# Mutating a minibinder against a hemerythrin-like protein

The target was a hemerythrin-like domain-containing protein from Oceanospirillales.

Target sequence: MANQLNPSVIPQVALDFMNEDHGEAVELVNQLLIAIESDSSTKVSELLKAFFEHNQEHFAREEEQMIRVNFPPYSCHKGEHERVLEEMKTVISEWEASEDRSALQSYLTDTVANWLVNHISTMDTVTAMFVRQHS

Starting minibinder: QKLERLKILFEILRELIEEEEKIEEKKKPKRFRKFAKILYDYFLDFLEFAIEYAEENEEKGDEDAEELLEALEEAVEKEVEELEKKLKQ

Predicted starting complex, target first:
């Protein structure tokens, strides 16, 4: 598949559970990219919900660690998580209304891919290091 | 050094974000412009903490400080390049 995300471009951080969750997020994106090329809009919808729920649970796990160690920029990191979840809800709603495969593909390959690399390289890297140092 | 370069890149990024916000004020509804400003404020506030944290760890001789500085420098540099490209339009 020409548009698959390469897992190796995702930076590794200091906490194993975060690296595992990030890998699962990439796998779900790649499953979505395959499903978009199929005839099954139901499969795309199911994978979108799974992707949303995975990220919601992953963010909650990170936020629990940030709370536990009293991470100073907790509200900044959580705010970005909330922004992304709201954006994803909008994309899912637009998909359900229009089934626009091109728009969804662009969201995944451009918006999500760039956000994952940037967010993991900045906020997750600092958070994981801080949590490790204060555990 | 990486810390010095990161501080320079952070100031450049801040200036580019301010410039982009002025341009977007002309193109987007007022409600959307306020929302975008809040999102940039989260990122800039986080980076300010991250730079201070990296500096503290470097002063202590913490080996993890170098890894942190490398990751932050690359990420901020990439964001600066993306914004510079965007603003050339």

Every structure and every change in binding described here came from prediction, and none from measurement.

## 1. Tyr53 to Gln

We began on the binder's second helix, with Tyr53 to Gln. The tyrosine lay against the target's Met129 and Phe130 and hydrogen-bonded to Gln133.

This mutation was predicted to diminish binding sharply, so the starting sequence remained our working design. The binder could no longer be placed reliably on the target. Glutamine can form hydrogen bonds too, so the likelier loss was the ring's broad, nonpolar face.

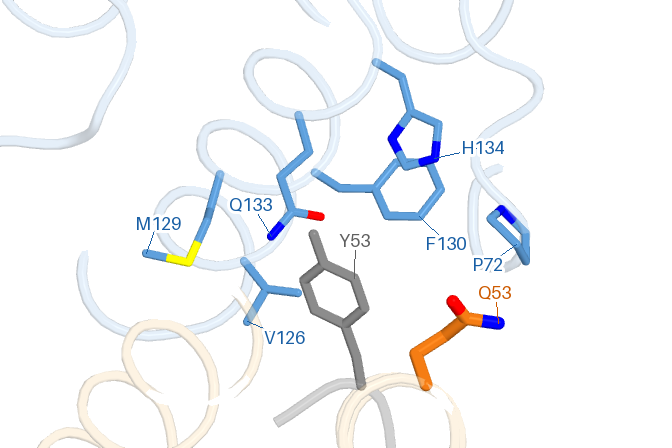
Tyr53 to Gln, with the old side chain in gray, the new one in orange, and target residues including Met129, Phe130 and Gln133 in blue. Only one of the repeated predictions is pictured each time, with dashes for its possible hydrogen bonds; only those that persist from model to model count as bonds in the text.

## 2. Tyr42 to Asn

Further back along that helix came Tyr42 to Asn, replacing a ring that rested on the target's Cys76 and Gly79.

Predicted affinity increased greatly, and this became the working design. Asparagine only grazed those residues, along with the target's Glu80 and Met123. Why would less contact help? Perhaps the ring had been too bulky to let the helices settle together.

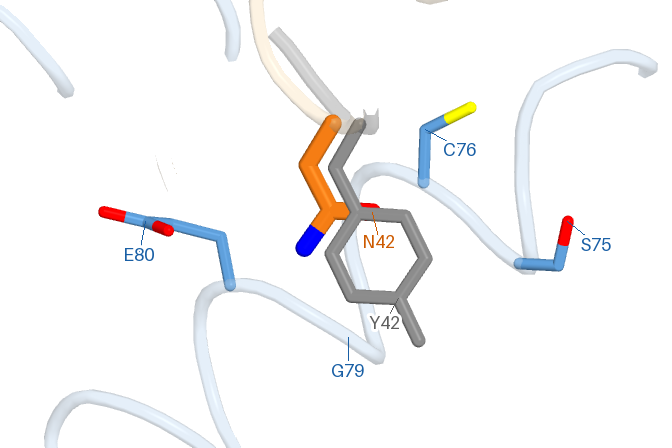
Tyr42 to Asn, beside the target's Cys76, Gly79 and Glu80.

## 3. Phe49 to Gln and Tyr53 to Arg

Here two binder rings changed together: Phe49 to Gln and Tyr53 to Arg. Phe49 covered the target's Phe71, Pro72, Pro73, Val126 and Phe130, while Tyr53 met Val126, Phe130 and Gln133.

The predicted effect was strongly negative, and both mutations were dropped. The binder shifted, bringing Gln49 against the target's Pro73 and Cys76, with a hydrogen bond to Ser75, and Arg53 against Pro72. Neither reached Phe130. Losing both rings probably loosened this end of the interface, though their shares could not be separated.

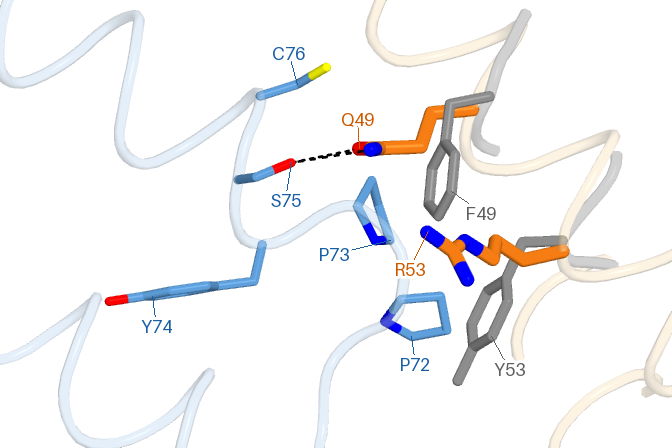
Phe49 to Gln and Tyr53 to Arg near the target's Pro72, Pro73, Ser75 and Cys76, with the old binder laid onto the new pose.

## 4. Phe43 to Asn

Next was Phe43 to Asn, at a second-helix position that leaned on the target's Thr122.

The change was expected to reduce affinity, and we kept phenylalanine. Asparagine just brushed the target's Glu80, Thr122 and Met123. A short, polar side chain was probably a poor cover for the threonine's methyl group and the neighboring methionine.

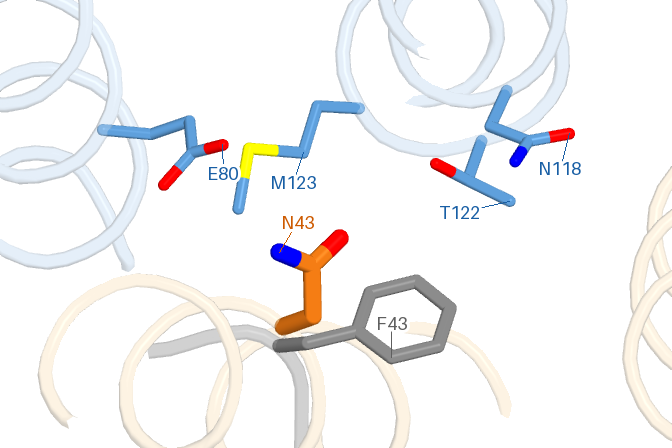
Phe43 to Asn, with the target's Glu80, Thr122 and Met123.

## 5. Phe43 to Ala

At the same binder position, Phe43 to Ala cut the side chain touching the target's Thr122 down to a methyl group.

Predicted affinity decreased steeply, so phenylalanine stayed again. Alanine made no lasting contact with the target. Being nonpolar was apparently not enough without the reach to fill the space.

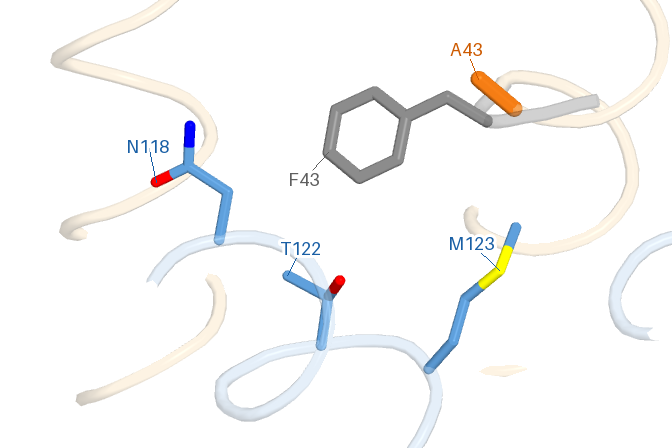
Phe43 to Ala, opposite the target's Asn118, Thr122 and Met123.

## 6. Ala75 to Glu

On the binder's third helix, Ala75 to Glu replaced a residue lightly touching the target's Asn118, Ser121 and Thr122.

This was predicted to diminish binding substantially and was set aside. Glutamate pressed against Thr122, while the binder's Phe43 lost its hold on that residue. The larger side chain may have crowded the site, bringing in a charge with no partner.

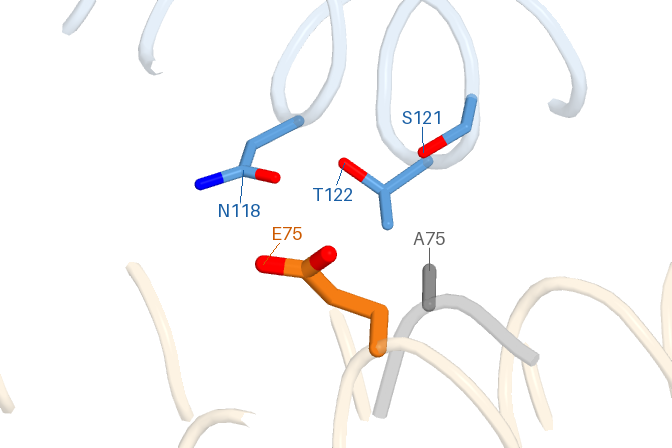
Ala75 to Glu, facing the target's Asn118, Ser121 and Thr122.

## 7. Leu39 to Lys

Back on the second helix, Leu39 to Lys changed a side chain lying against the target's Arg83.

The mutation was expected to enhance affinity, and it joined Asn42 in the working design. Lysine still lay against Arg83, as its hydrocarbon stem allows, and the binder's Asp45 picked up the target's Cys76. These contacts did not clearly explain the gain, particularly with like charges side by side.

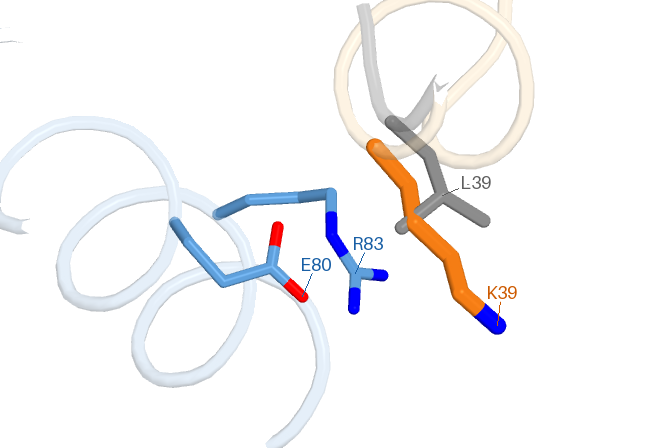
Leu39 to Lys, near the target's Glu80 and Arg83.

## 8. Glu67 to Leu

The binder's third-helix Glu67 rested on the target's Met129, and this design changed Glu67 to Leu.

Predicted affinity was essentially unchanged, so glutamate stayed. Leucine might seem a natural partner for methionine, but it found no stable contact. The original touch probably contributed little.

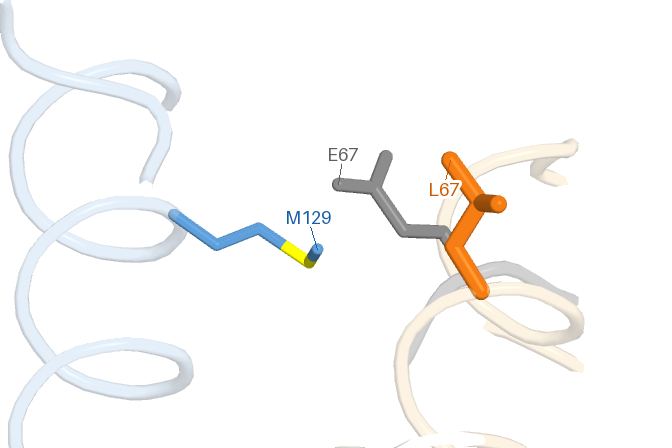
Glu67 to Leu, beside the target's Met129.

## 9. Ile38 to Gln and Phe43 to Lys

This design combined Ile38 to Gln with Phe43 to Lys. On the target, the isoleucine contacted Arg83 and the phenylalanine Thr122.

The predicted effect was negative, and neither was kept. Gln38 still met Arg83, but Lys43 only skimmed the target's Asn118 and Met123, and the binder's Asn42 came away from Cys76 and Gly79. Earlier results made position 43 the likelier cause, though this pairing could not settle it.

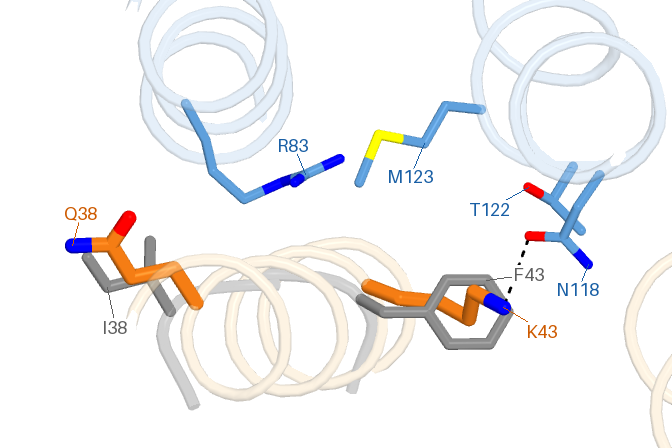
Ile38 to Gln and Phe43 to Lys, with the target's Arg83, Asn118, Thr122 and Met123.

## 10. Asp64 to Tyr and Glu79 to Leu

Both Asp64 to Tyr and Glu79 to Leu fell on the binder's third helix. Asp64 touched the target's Met129, formed a salt bridge with Arg132 and hydrogen-bonded to Gln133. Glu79 was only marginally in contact with Asn118.

Together they were expected to reduce affinity, and the working design stood. Tyr64 lay against the target's Val13, Ala14, Met129 and Arg132 and hydrogen-bonded to Val13's backbone, while Leu79 found no steady partner. The new contacts may not have repaid the lost salt bridge, but either mutation could have contributed.

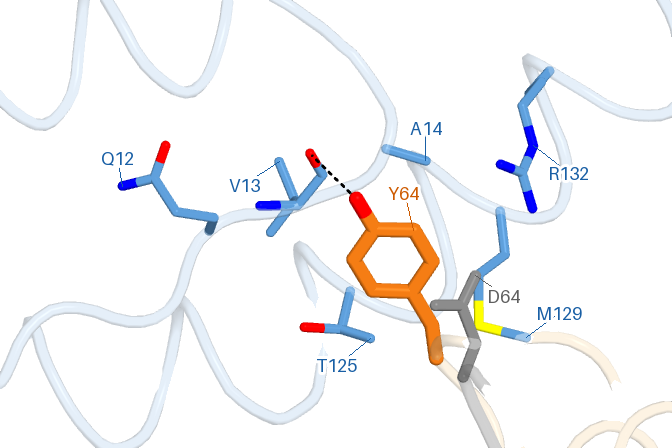
Asp64 to Tyr near the target's Val13, Ala14, Met129 and Arg132, with the old binder laid onto the new pose.

## 11. Phe49 to Asp

With Phe49 to Asp, an acid replaced the binder ring spanning the target's Phe71, Pro72, Pro73, Val126 and Phe130.

Predicted affinity decreased, and the mutation was not carried forward. Aspartate retained only Pro73, although the binder's Asn42 gained hydrogen bonds to the target's Gly79 backbone and Glu80. Aspartate's short side chain may have held its charge too near this nonpolar patch, and it also tends to destabilize helices.

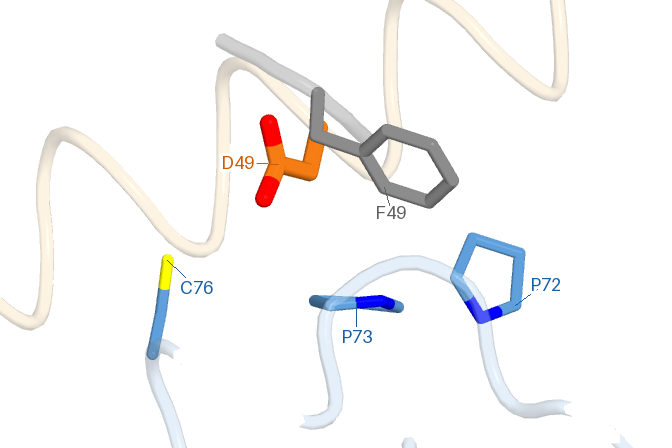
Phe49 to Asp by the target's Pro72, Pro73 and Cys76, with the old binder laid onto the new pose.

## 12. Asn42 to Tyr and Ala50 to Ile

Then came Asn42 to Tyr, paired with Ala50 to Ile. The binder's asparagine sat on the target's Cys76 and Gly79, and its alanine just reached Val126.

The pair was predicted to diminish binding greatly and was discarded. Tyr42 contacted the target's Cys76, Gly79 and Glu80, and Ile50 met Pro73 and Val126, but the binder's Phe46 lost Cys76 and its Phe49 lost Phe71 and Pro72. Added bulk may have wedged the surfaces apart. That fitted the second design, though isoleucine's role was unresolved.

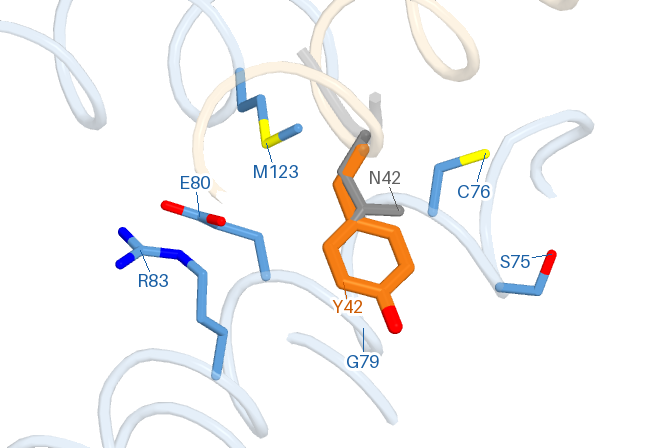
Asn42 to Tyr, against the target's Cys76, Gly79 and Glu80.

## 13. Phe46 to Tyr

Phe46 to Tyr added a hydroxyl to a second-helix ring nestled among the target's Phe71, Pro73, Cys76, His77, Met123 and Val126.

Predicted affinity decreased sharply, so phenylalanine remained. Yet tyrosine kept all those neighbors and added hydrogen bonds to the target's Thr127 and the backbone of Met123. Burying a hydroxyl means stripping away its water and finding it room, which may have cost more than those bonds returned.

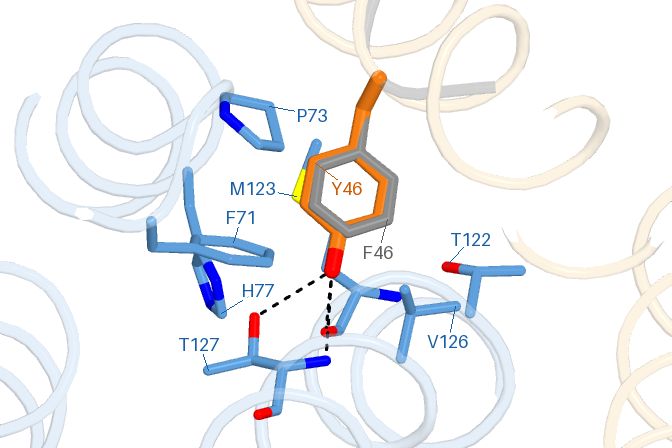
Phe46 to Tyr, among the target's Phe71, Pro73, His77, Met123, Val126 and Thr127.

## 14. Phe43 to Leu and Phe49 to Glu

This design paired Phe43 to Leu with Phe49 to Glu. The first ring touched the target's Thr122, and the second its Phe71, Pro72, Pro73, Val126 and Phe130.

The combination was predicted to boost binding, and both mutations entered the working design. Leu43 contacted Thr122 and Met123, while Glu49 kept only Pro73. Further along, the binder's Arg31 reached the target's Glu94, and its Phe32 met Glu87 and Thr90.

Leucine plausibly supplied the nonpolar reach missing from the other replacements at 43. Glutamate suits helices better than aspartate and can hold its charge farther out. Neither mutation was tested alone, so the credit belonged to the pair.

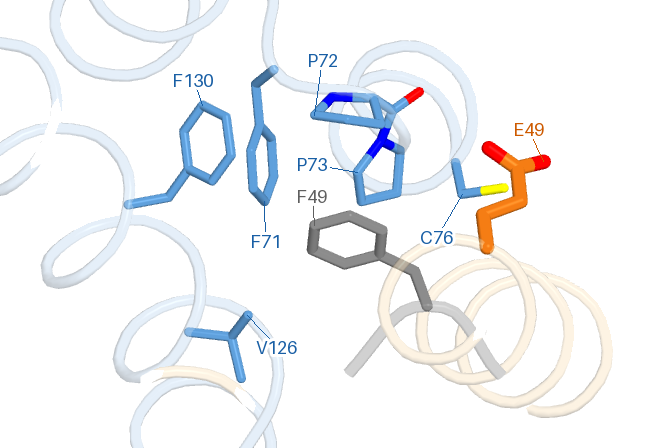
Phe49 to Glu, with the target's Phe71, Pro72, Pro73, Val126 and Phe130.

## 15. Glu82 to Val

Glu82 to Val altered a position on the binder's third helix that had no consistent target contact.

The predicted effect was neutral, and we kept glutamate. Valine merely brushed the target's Asn118, probably too peripheral a contact to matter.

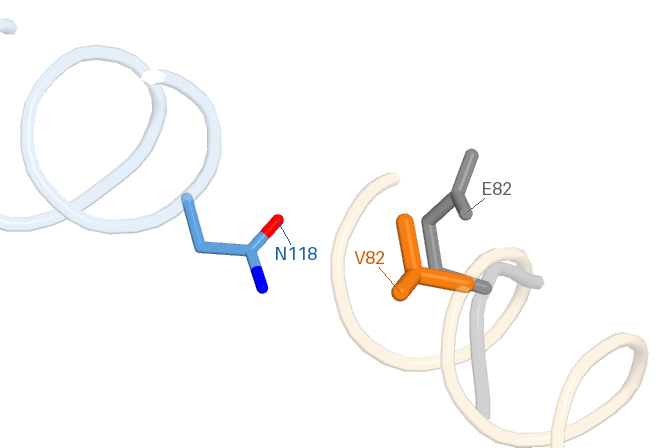
Glu82 to Val, near the target's Asn118.

## 16. Ile38 to Glu and Glu79 to Gln

Here the mutations were Ile38 to Glu and Glu79 to Gln. The binder's isoleucine lay on the target's Arg83, and its glutamate grazed Asn118 and Thr122.

Affinity was expected to stay about the same, and neither was adopted. Glu38 rested on Arg83 without forming a salt bridge. Gln79 settled against Asn118 and Thr122 and hydrogen-bonded to Asn118. Either the effects cancelled or these contacts counted for little.

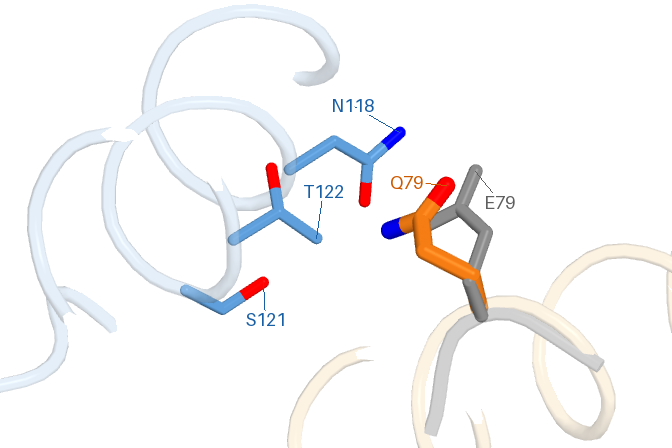
Glu79 to Gln, facing the target's Asn118, Ser121 and Thr122.

## What the predictions favored

The best design was the fourteenth, carrying Leu39 to Lys, Tyr42 to Asn, Phe43 to Leu and Phe49 to Glu. Its interface was modelled with confidence, and its predicted affinity was far higher than at the start.

Final minibinder: QKLERLKILFEILRELIEEEEKIEEKKKPKRFRKFAKIKYDNLLDFLEEAIEYAEENEEKGDEDAEELLEALEEAVEKEVEELEKKLKQ

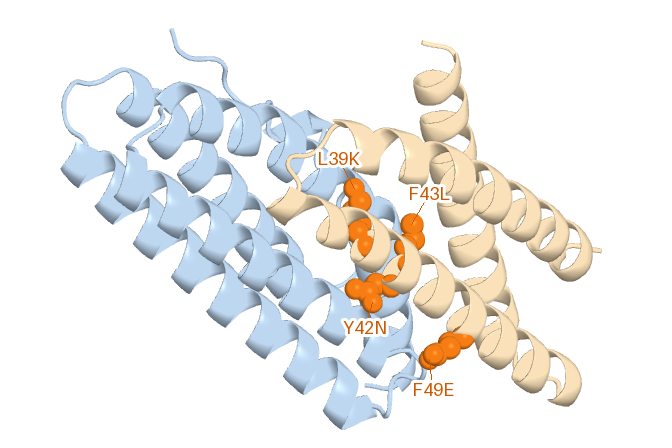
The final complex, with the target in pale blue, the binder in pale orange and the side chains that differ from the start as orange spheres.

The predictions favored a nonpolar core on the binder's second helix: phenylalanine at 46, in the target's pocket around Phe71, Pro73, Met123 and Val126; an aromatic ring at 53, against Phe130; and a sizeable hydrophobic residue such as leucine at 43, against Thr122 and Met123.

Around that core, they favored compact side chains. The binder's Asn42 ended up hydrogen-bonded to the target's Gly79 backbone and Glu80, and its Ala75 sat against Thr122. Lysine was preferred to leucine at binder position 39, and the ring at 49 could give way to glutamate, at least alongside Leu43. At the ends of the interface, the binder's Arg31, Phe32 and Phe35 met the target helix running from Arg83 to Glu94, while its Asp64 and Glu67 faced Met129, Arg132 and Gln133, although leucine at 67 made little predicted difference.

On the binder, the predictions argued against a hydroxyl on the ring at 46, losing the ring at 53, tyrosine at 42, tiny or polar residues at 43, aspartate at 49 and glutamate at 75. Extra contacts, even hydrogen bonds, were no guarantee of higher predicted affinity.